Interviewer: The target is a metallo-beta-lactamase domain-containing protein from Hankyongella ginsenosidimutans, possibly a single domain of it: MPVAGGLRVCAFPVNHPGGAYGFRIDAAGCAVCYVTDHEHGSPLDDALVANIQDADMVIYDSTYTEEEMDGHRGWGHSTWEAGVELANRASVPLLWLAHHHPERDDASLDALQSAANVSAFPRSRFVHTGAACTLSLV

The starting design is a 64-residue minibinder: LEYYEDEETGLKIIIKKDYILVFILEKESPEPGTYTKLKFIIKPNSVKVIYDPAKLSEIEELLN

Modelled complex:
């Protein structure tokens, strides 16, 4: 993908029925990854770790919790617990958890956020539409 | 106006004079249309990330 000035964009396959892609954007000395429509627990997880390795930030699929995964395996979505593990394996310090199950209410998200806050790394945030941040080296 | 689009992956890049826009797009099956899932605004020293799904036809001005 041709881009002037140090922009690199990579698309890579993730584990989803019918196929889907995750993305890594390298620009301005920063790296941001977008990985939804991915179900953890397949050989693609090792490739995923490699693709997002040392990024500053990853946006990850948290449709379910691990407790809820029984009955939803093979549907092509993931969990916040898997996102935390992935960020740890890939040394990604900022984790945005997105793609929430439609029935997940605010109280449930607050409880999940509290559970995620127990870990010192990564810094995890369950995000809503309109969430924004700016990354810069200096 | 320079741009790049890859329908297979849903990637769209628009190069403006002072910044670059990167969109990750998705087609919705219940309602026809192309939607942004994620937007990046890239400047020489920063990347702004916005998680704000929008129907592509509604943001055509940003694409032109």
């Amino acid at each position: 993908m041709p881009v002037a000035g140090g922009l690199r964009v990579c698309a890579f396959p993730v584990n989803h029925p019918g196929g889907a892609y995750g993305f890594r954007i390298d620009a301005a000395g920063c790296a941001v990854c977008y990985v939804t429509d991915h179900e953890h627990g397949s050989p693609l997880d090792d490739a995923l770790v490699a693709n997002i390795q040392d990024a500053d930030m990853v946006i990850y699929d948290s449709t379910y919790t691990e407790e809820e995964m029984d009955g939803h395996r093979g549907w092509g979505h993931s969990t916040w617990e898997a996102g935390v593990e992935l960020a740890n394996r890939a040394s990604v310090p900022l984790l945005w958890l997105a793609h929430h199950h439609p029935e997940r209410d605010d109280a449930s998200l607050d409880a999940l956020q509290s559970a995620a806050n127990v870990s010192a790394f990564p810094r995890s945030r369950f995000v809503h539409t309109g969430a924004a941040c700016t990354l810069s080296l200096v | 106006l320079e741009y790049y689009e890859d329908e297979e992956t849903g990637l769209k890049i628009i190069i403006k004079k002072d910044y670059i826009l990167v969109f990750i797009l998705e087609k919705e099956s219940p309602e026809p249309g192309t939607y942004t899932k994620l937007k990046f605004i890239i400047k020489p020293n920063s990347v702004k990330v916005i998680y704000d799904p929008a129907k592509l036809s509604e943001i055509e001005e940003l694409l032109n």

Where does it sit?

Designer: On a largely hydrophobic face of the target's strands, including Leu7, Val9, Phe23, Ile25 and Tyr34. The binder's fifth strand also forms backbone hydrogen bonds along target Gly130 to Leu135. All structures and outcomes here are computed, with each edit's effect inferred from a predicted interface's score rather than measured.

Interviewer: What does K48L do? In that fifth strand, binder Lys48 only grazes target Ala132, Cys133 and Thr134.

Designer: Predicted affinity falls sharply. The mutant cannot be placed reliably on the target, and lysine's light contacts don't explain why.

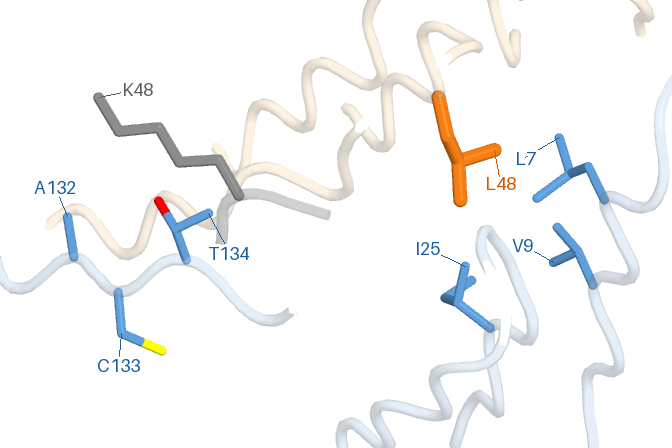
K48L near target Ala132, Cys133 and Thr134, with the old side chain gray, the new one orange and target residues blue. The close-ups each come from a single predicted structure, whose polar contacts are dashed; the text goes by what most predictions agree on, which may be fewer bonds.

Interviewer: And F40L? Phe40, in the binder's fourth strand, rests on target Ile25 and Val32.

Designer: This mutant is a better predicted binder and becomes the current lead. Leu40 keeps only Ile25. Binder Val49, Ile50 and Tyr51 gain contacts with target Cys133, Gly130 and Tyr34 respectively, while binder Pro53 leaves target Thr129. The smaller hydrophobe may let the neighboring strand settle closer.

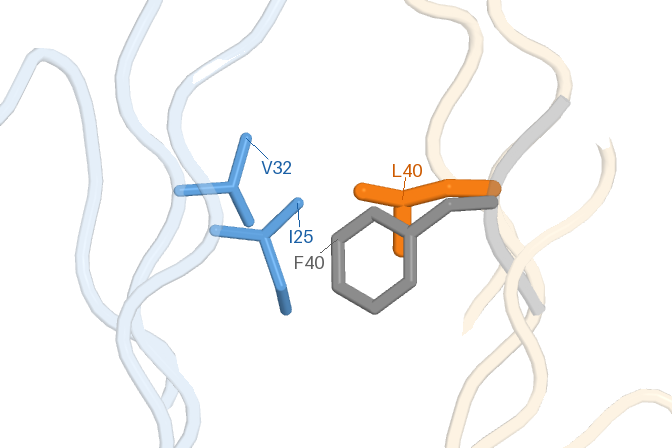
F40L with target Ile25 and Val32.

Interviewer: Building on that, what about V49I? Binder Val49 touches target Val32, Met57 and Cys133, and pairs with the Cys133 backbone.

Designer: Predicted affinity is about unchanged, so valine stays. Isoleucine preserves those interactions and reaches target Leu135, suggesting room for an extra methyl group but little reward.

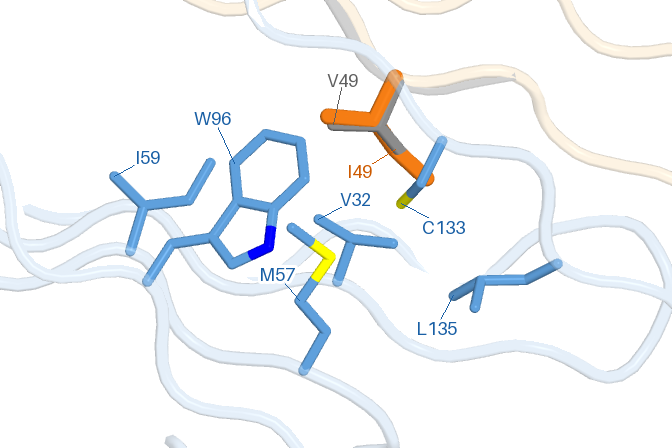
V49I among target Val32, Met57, Cys133 and Leu135.

Interviewer: Leu11, in the binder's second strand, lies against target Val9. How does L11D fare?

Designer: It is inferior by the score. Asp11 meets target Phe23 instead, and the binder's Glu8 and Thr9 lose some packing. A short, charged side chain probably suits this nonpolar patch poorly.

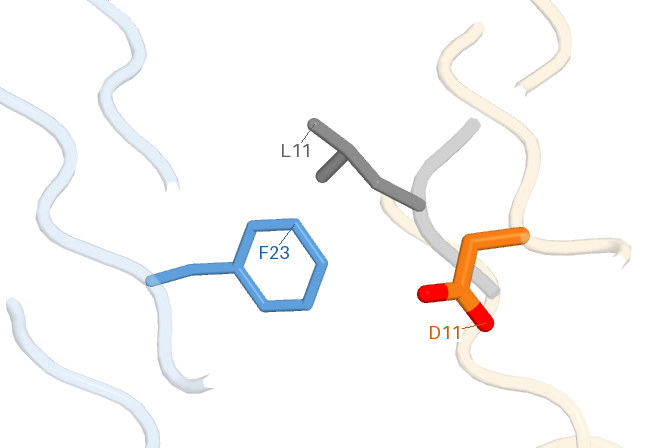
L11D with target Phe23.

Interviewer: Along that strand, binder Ile13 contacts target Met1 and Leu7. What happens with I13D?

Designer: The mutant is a far poorer predicted binder. Asp13 finds no stable partner, and the interface rearranges, with binder Leu11 losing target Val9 and binder Leu21 reaching target Leu7. The cost of burying a carboxylate is a likely cause.

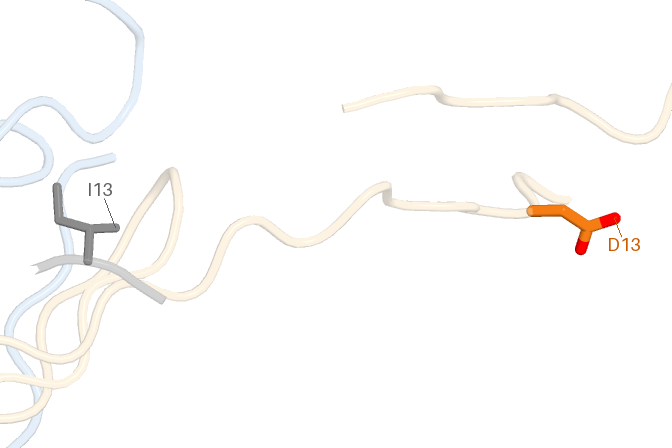
I13D in close-up.

Interviewer: What about K43R, where binder Lys43 just brushes target Ala28?

Designer: It scores about level with the current lead and is not kept. Arginine brushes Ala28 too, and despite some contact shifts elsewhere, either positive side chain seems acceptable at this margin.

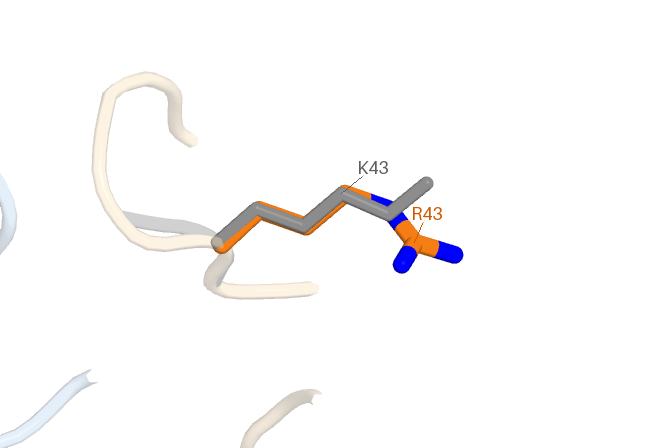
K43R in close-up.

Interviewer: Leu38, in the binder's fourth strand, sits against target Tyr34 and Ile59. What does L38Q do?

Designer: Predicted affinity falls steeply. Gln38 leaves both partners and only skims target Gly6 and Leu7, and binder Lys37 loses its salt bridge to target Asp37. A polar amide in place of the hydrophobe appears to unsettle the pose.

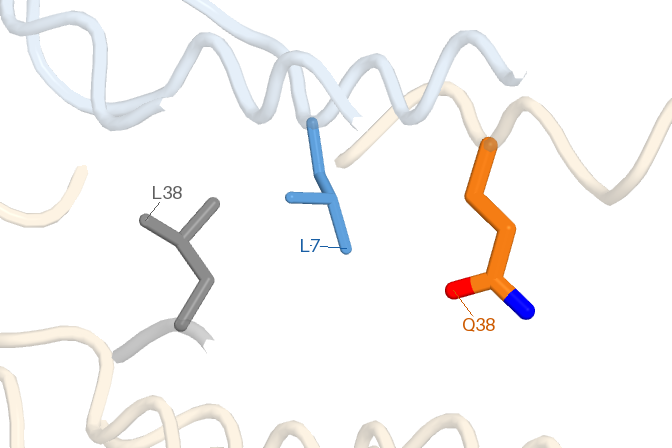
L38Q with target Leu7.

Interviewer: Back at binder Leu11, beside target Val9, how about L11W?

Designer: There is no real change in predicted affinity, so leucine remains. Trp11 spans target Val9 and Phe23, which evidently accommodate a large ring. Losses elsewhere, including that same salt bridge, may offset the added packing.

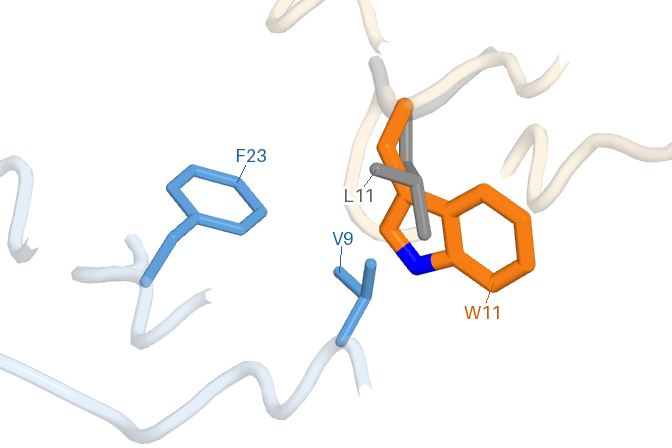
L11W with target Val9 and Phe23.

Interviewer: And L11A, at the same contact with target Val9?

Designer: That gives a poorer predicted binder. Alanine hardly reaches Val9, and binder Glu8 and Thr9 stop packing against target Tyr21. Taken together, the substitutions suggest that position 11 needs a sizeable hydrophobic side chain.

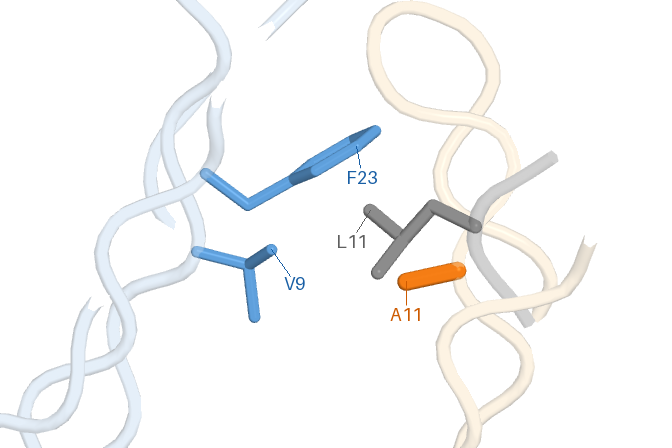
L11A with target Val9 and Phe23.

Interviewer: Ile20, in the binder's third strand, leans on target Leu7. What comes of I20W?

Designer: Predicted affinity falls. Trp20 retains Leu7 and adds target Pro2 and Val3, while binder Ile50 loses target Gly130. The contacts offer no clear explanation, though the bulky ring may fit awkwardly.

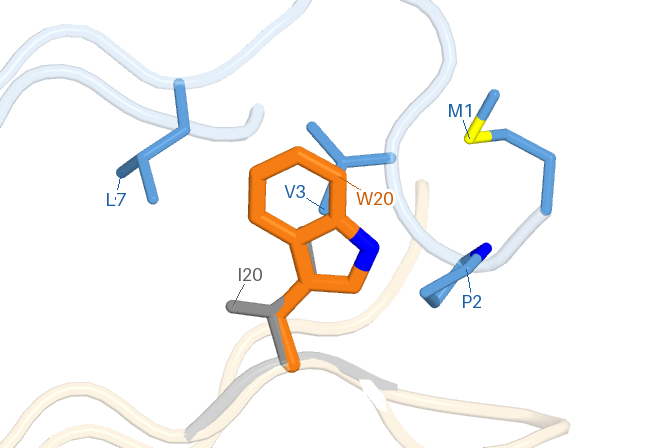
I20W with target Met1, Pro2, Val3 and Leu7.

Interviewer: Binder Val47 touches target Ala27 and pairs with the backbone of target Leu135. How does V47E do?

Designer: By the score it is far inferior, and no dependable pose emerges. Glutamate would bring charge into nonpolar surroundings and favors strands less than valine does, so it may disrupt the pairing.

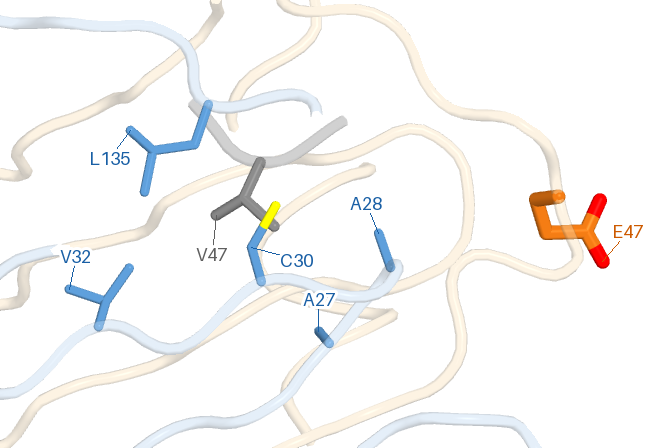
V47E overlaid on the earlier pose, near target Ala27, Cys30, Val32 and Leu135.

Interviewer: What of I50L? Binder Ile50 rests against target Gly130.

Designer: Predicted affinity holds about steady, and the edit is not carried forward. Leu50 makes only glancing contact with target Ala131 and Ala132, so the exact packing here seems to matter little.

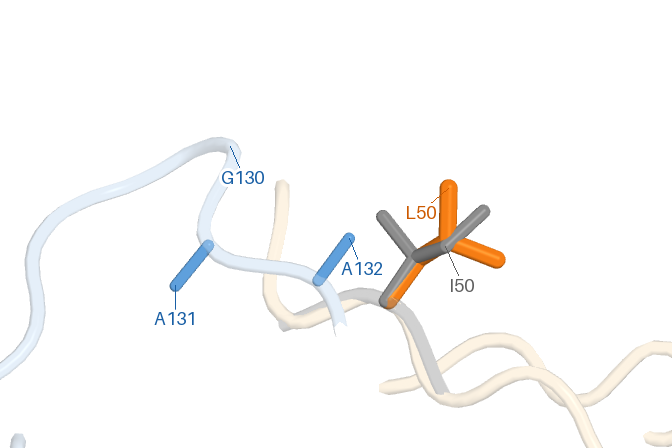
I50L with target Gly130, Ala131 and Ala132.

Interviewer: Binder Ser46 lightly touches target Ala28 and Thr134 through Ser136. What does S46T change?

Designer: The mutant is comparable by the score, so serine stays. Thr46 sits more firmly against target Thr134, presumably through its added methyl group, with no evident benefit.

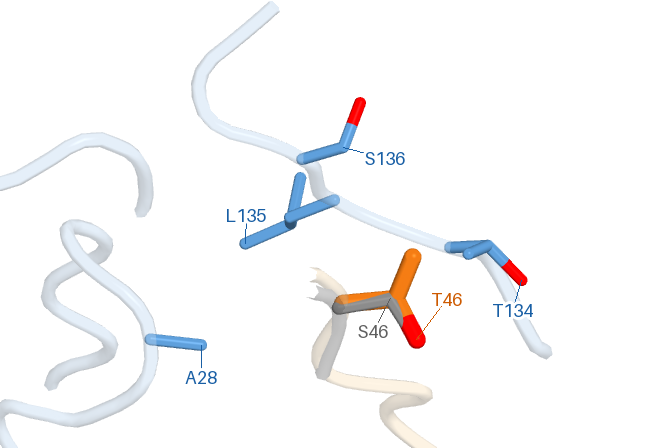
S46T with target Ala28, Thr134, Leu135 and Ser136.

Interviewer: In the binder's first strand, Tyr4 lies on target Met1. What about Y4R?

Designer: It is a poorer predicted binder. Arg4 has no lasting target contact, and the fifth-strand contacts gained with F40L disappear. An aromatic ring probably suits methionine better than a flexible, charged chain does.

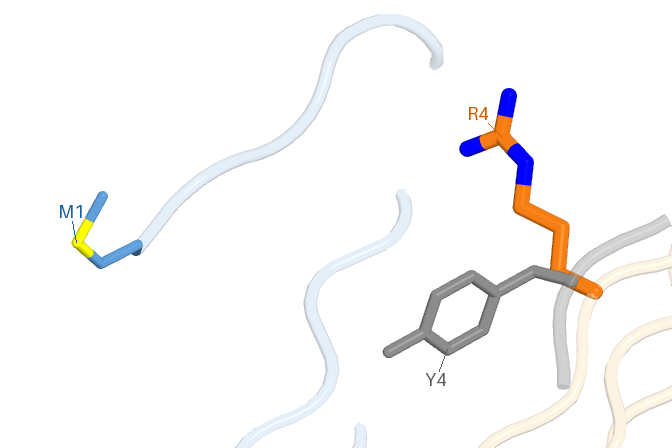
Y4R with target Met1.

Interviewer: Asp52, in the binder's fifth strand, touches target Thr129 and hydrogen-bonds to it. How does D52Y fare?

Designer: Predicted affinity rises greatly, making F40L/D52Y the current lead. Tyr52 gives up the hydrogen bond and lies against target Gly130. The binder's second strand also changes partners, with Leu11 on target Phe23, Ile13 on target Val9 and Ile15 on target Leu7. Glycine leaves room for a ring, and tyrosine favors strands more than aspartate does, so the gain could be local, come from the wider repacking, or both.

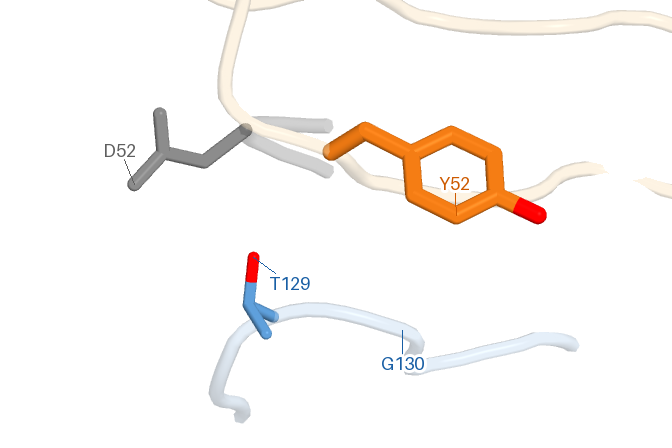
D52Y with target Thr129 and Gly130.

Interviewer: What does K48L do on this background? Binder Lys48 still only skirts target Ala132, Cys133 and Thr134.

Designer: The mutant is far inferior by the score, again without a trustworthy pose. Lysine may help set which side of the strand faces solvent, but the contacts cannot establish that.

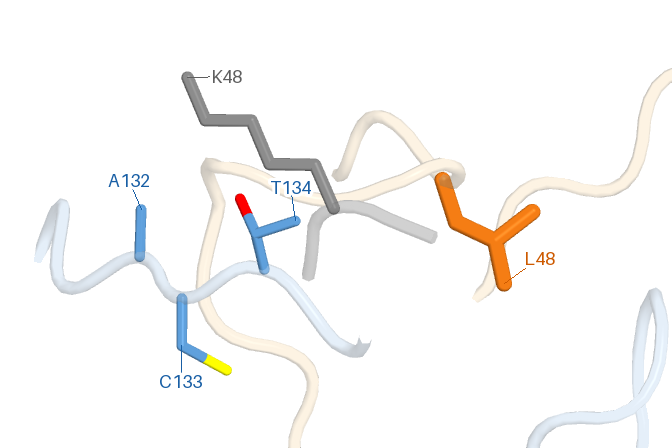
K48L overlaid on the earlier pose, beside target Ala132, Cys133 and Thr134.

Interviewer: Which design comes out best overall?

Designer: F40L/D52Y, a far better predicted binder than the start, with a confidently modelled interface: LEYYEDEETGLKIIIKKDYILVFILEKESPEPGTYTKLKLIIKPNSVKVIYYPAKLSEIEELLN

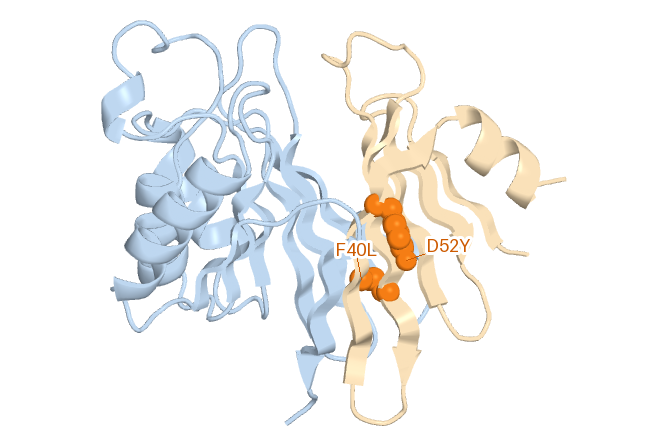
The whole complex, with the target pale blue, the binder pale orange and the F40L/D52Y side chains as orange spheres.

Interviewer: So what does this target want from a binder?

Designer: The predictions favor strand pairing backed by a broad hydrophobic face. Binder Val47, Val49 and Tyr51 make backbone hydrogen bonds along target Gly130 to Leu135, with valine preferred over glutamate at 47 and either valine or isoleucine serving at 49. Across the binder's sheet, they favor tyrosine at 4, a substantial hydrophobe such as leucine or tryptophan at 11, isoleucine at 13 and 20, and leucine at 38. These cover target Met1, Leu7, Val9, Phe23, Tyr34 and Ile59.

The predicted gains come from leucine at binder position 40, although it no longer packs directly against the target in the best design, and from tyrosine at 52, beside target Gly130. Conservative edits at binder positions 43, 46 and 50 make little difference.

The predictions disfavor charged or polar replacements on the binder's hydrophobic face, shrinking Leu11 to alanine and enlarging Ile20 to tryptophan. They also strongly disfavor leucine in place of Lys48, even though that lysine scarcely meets the target.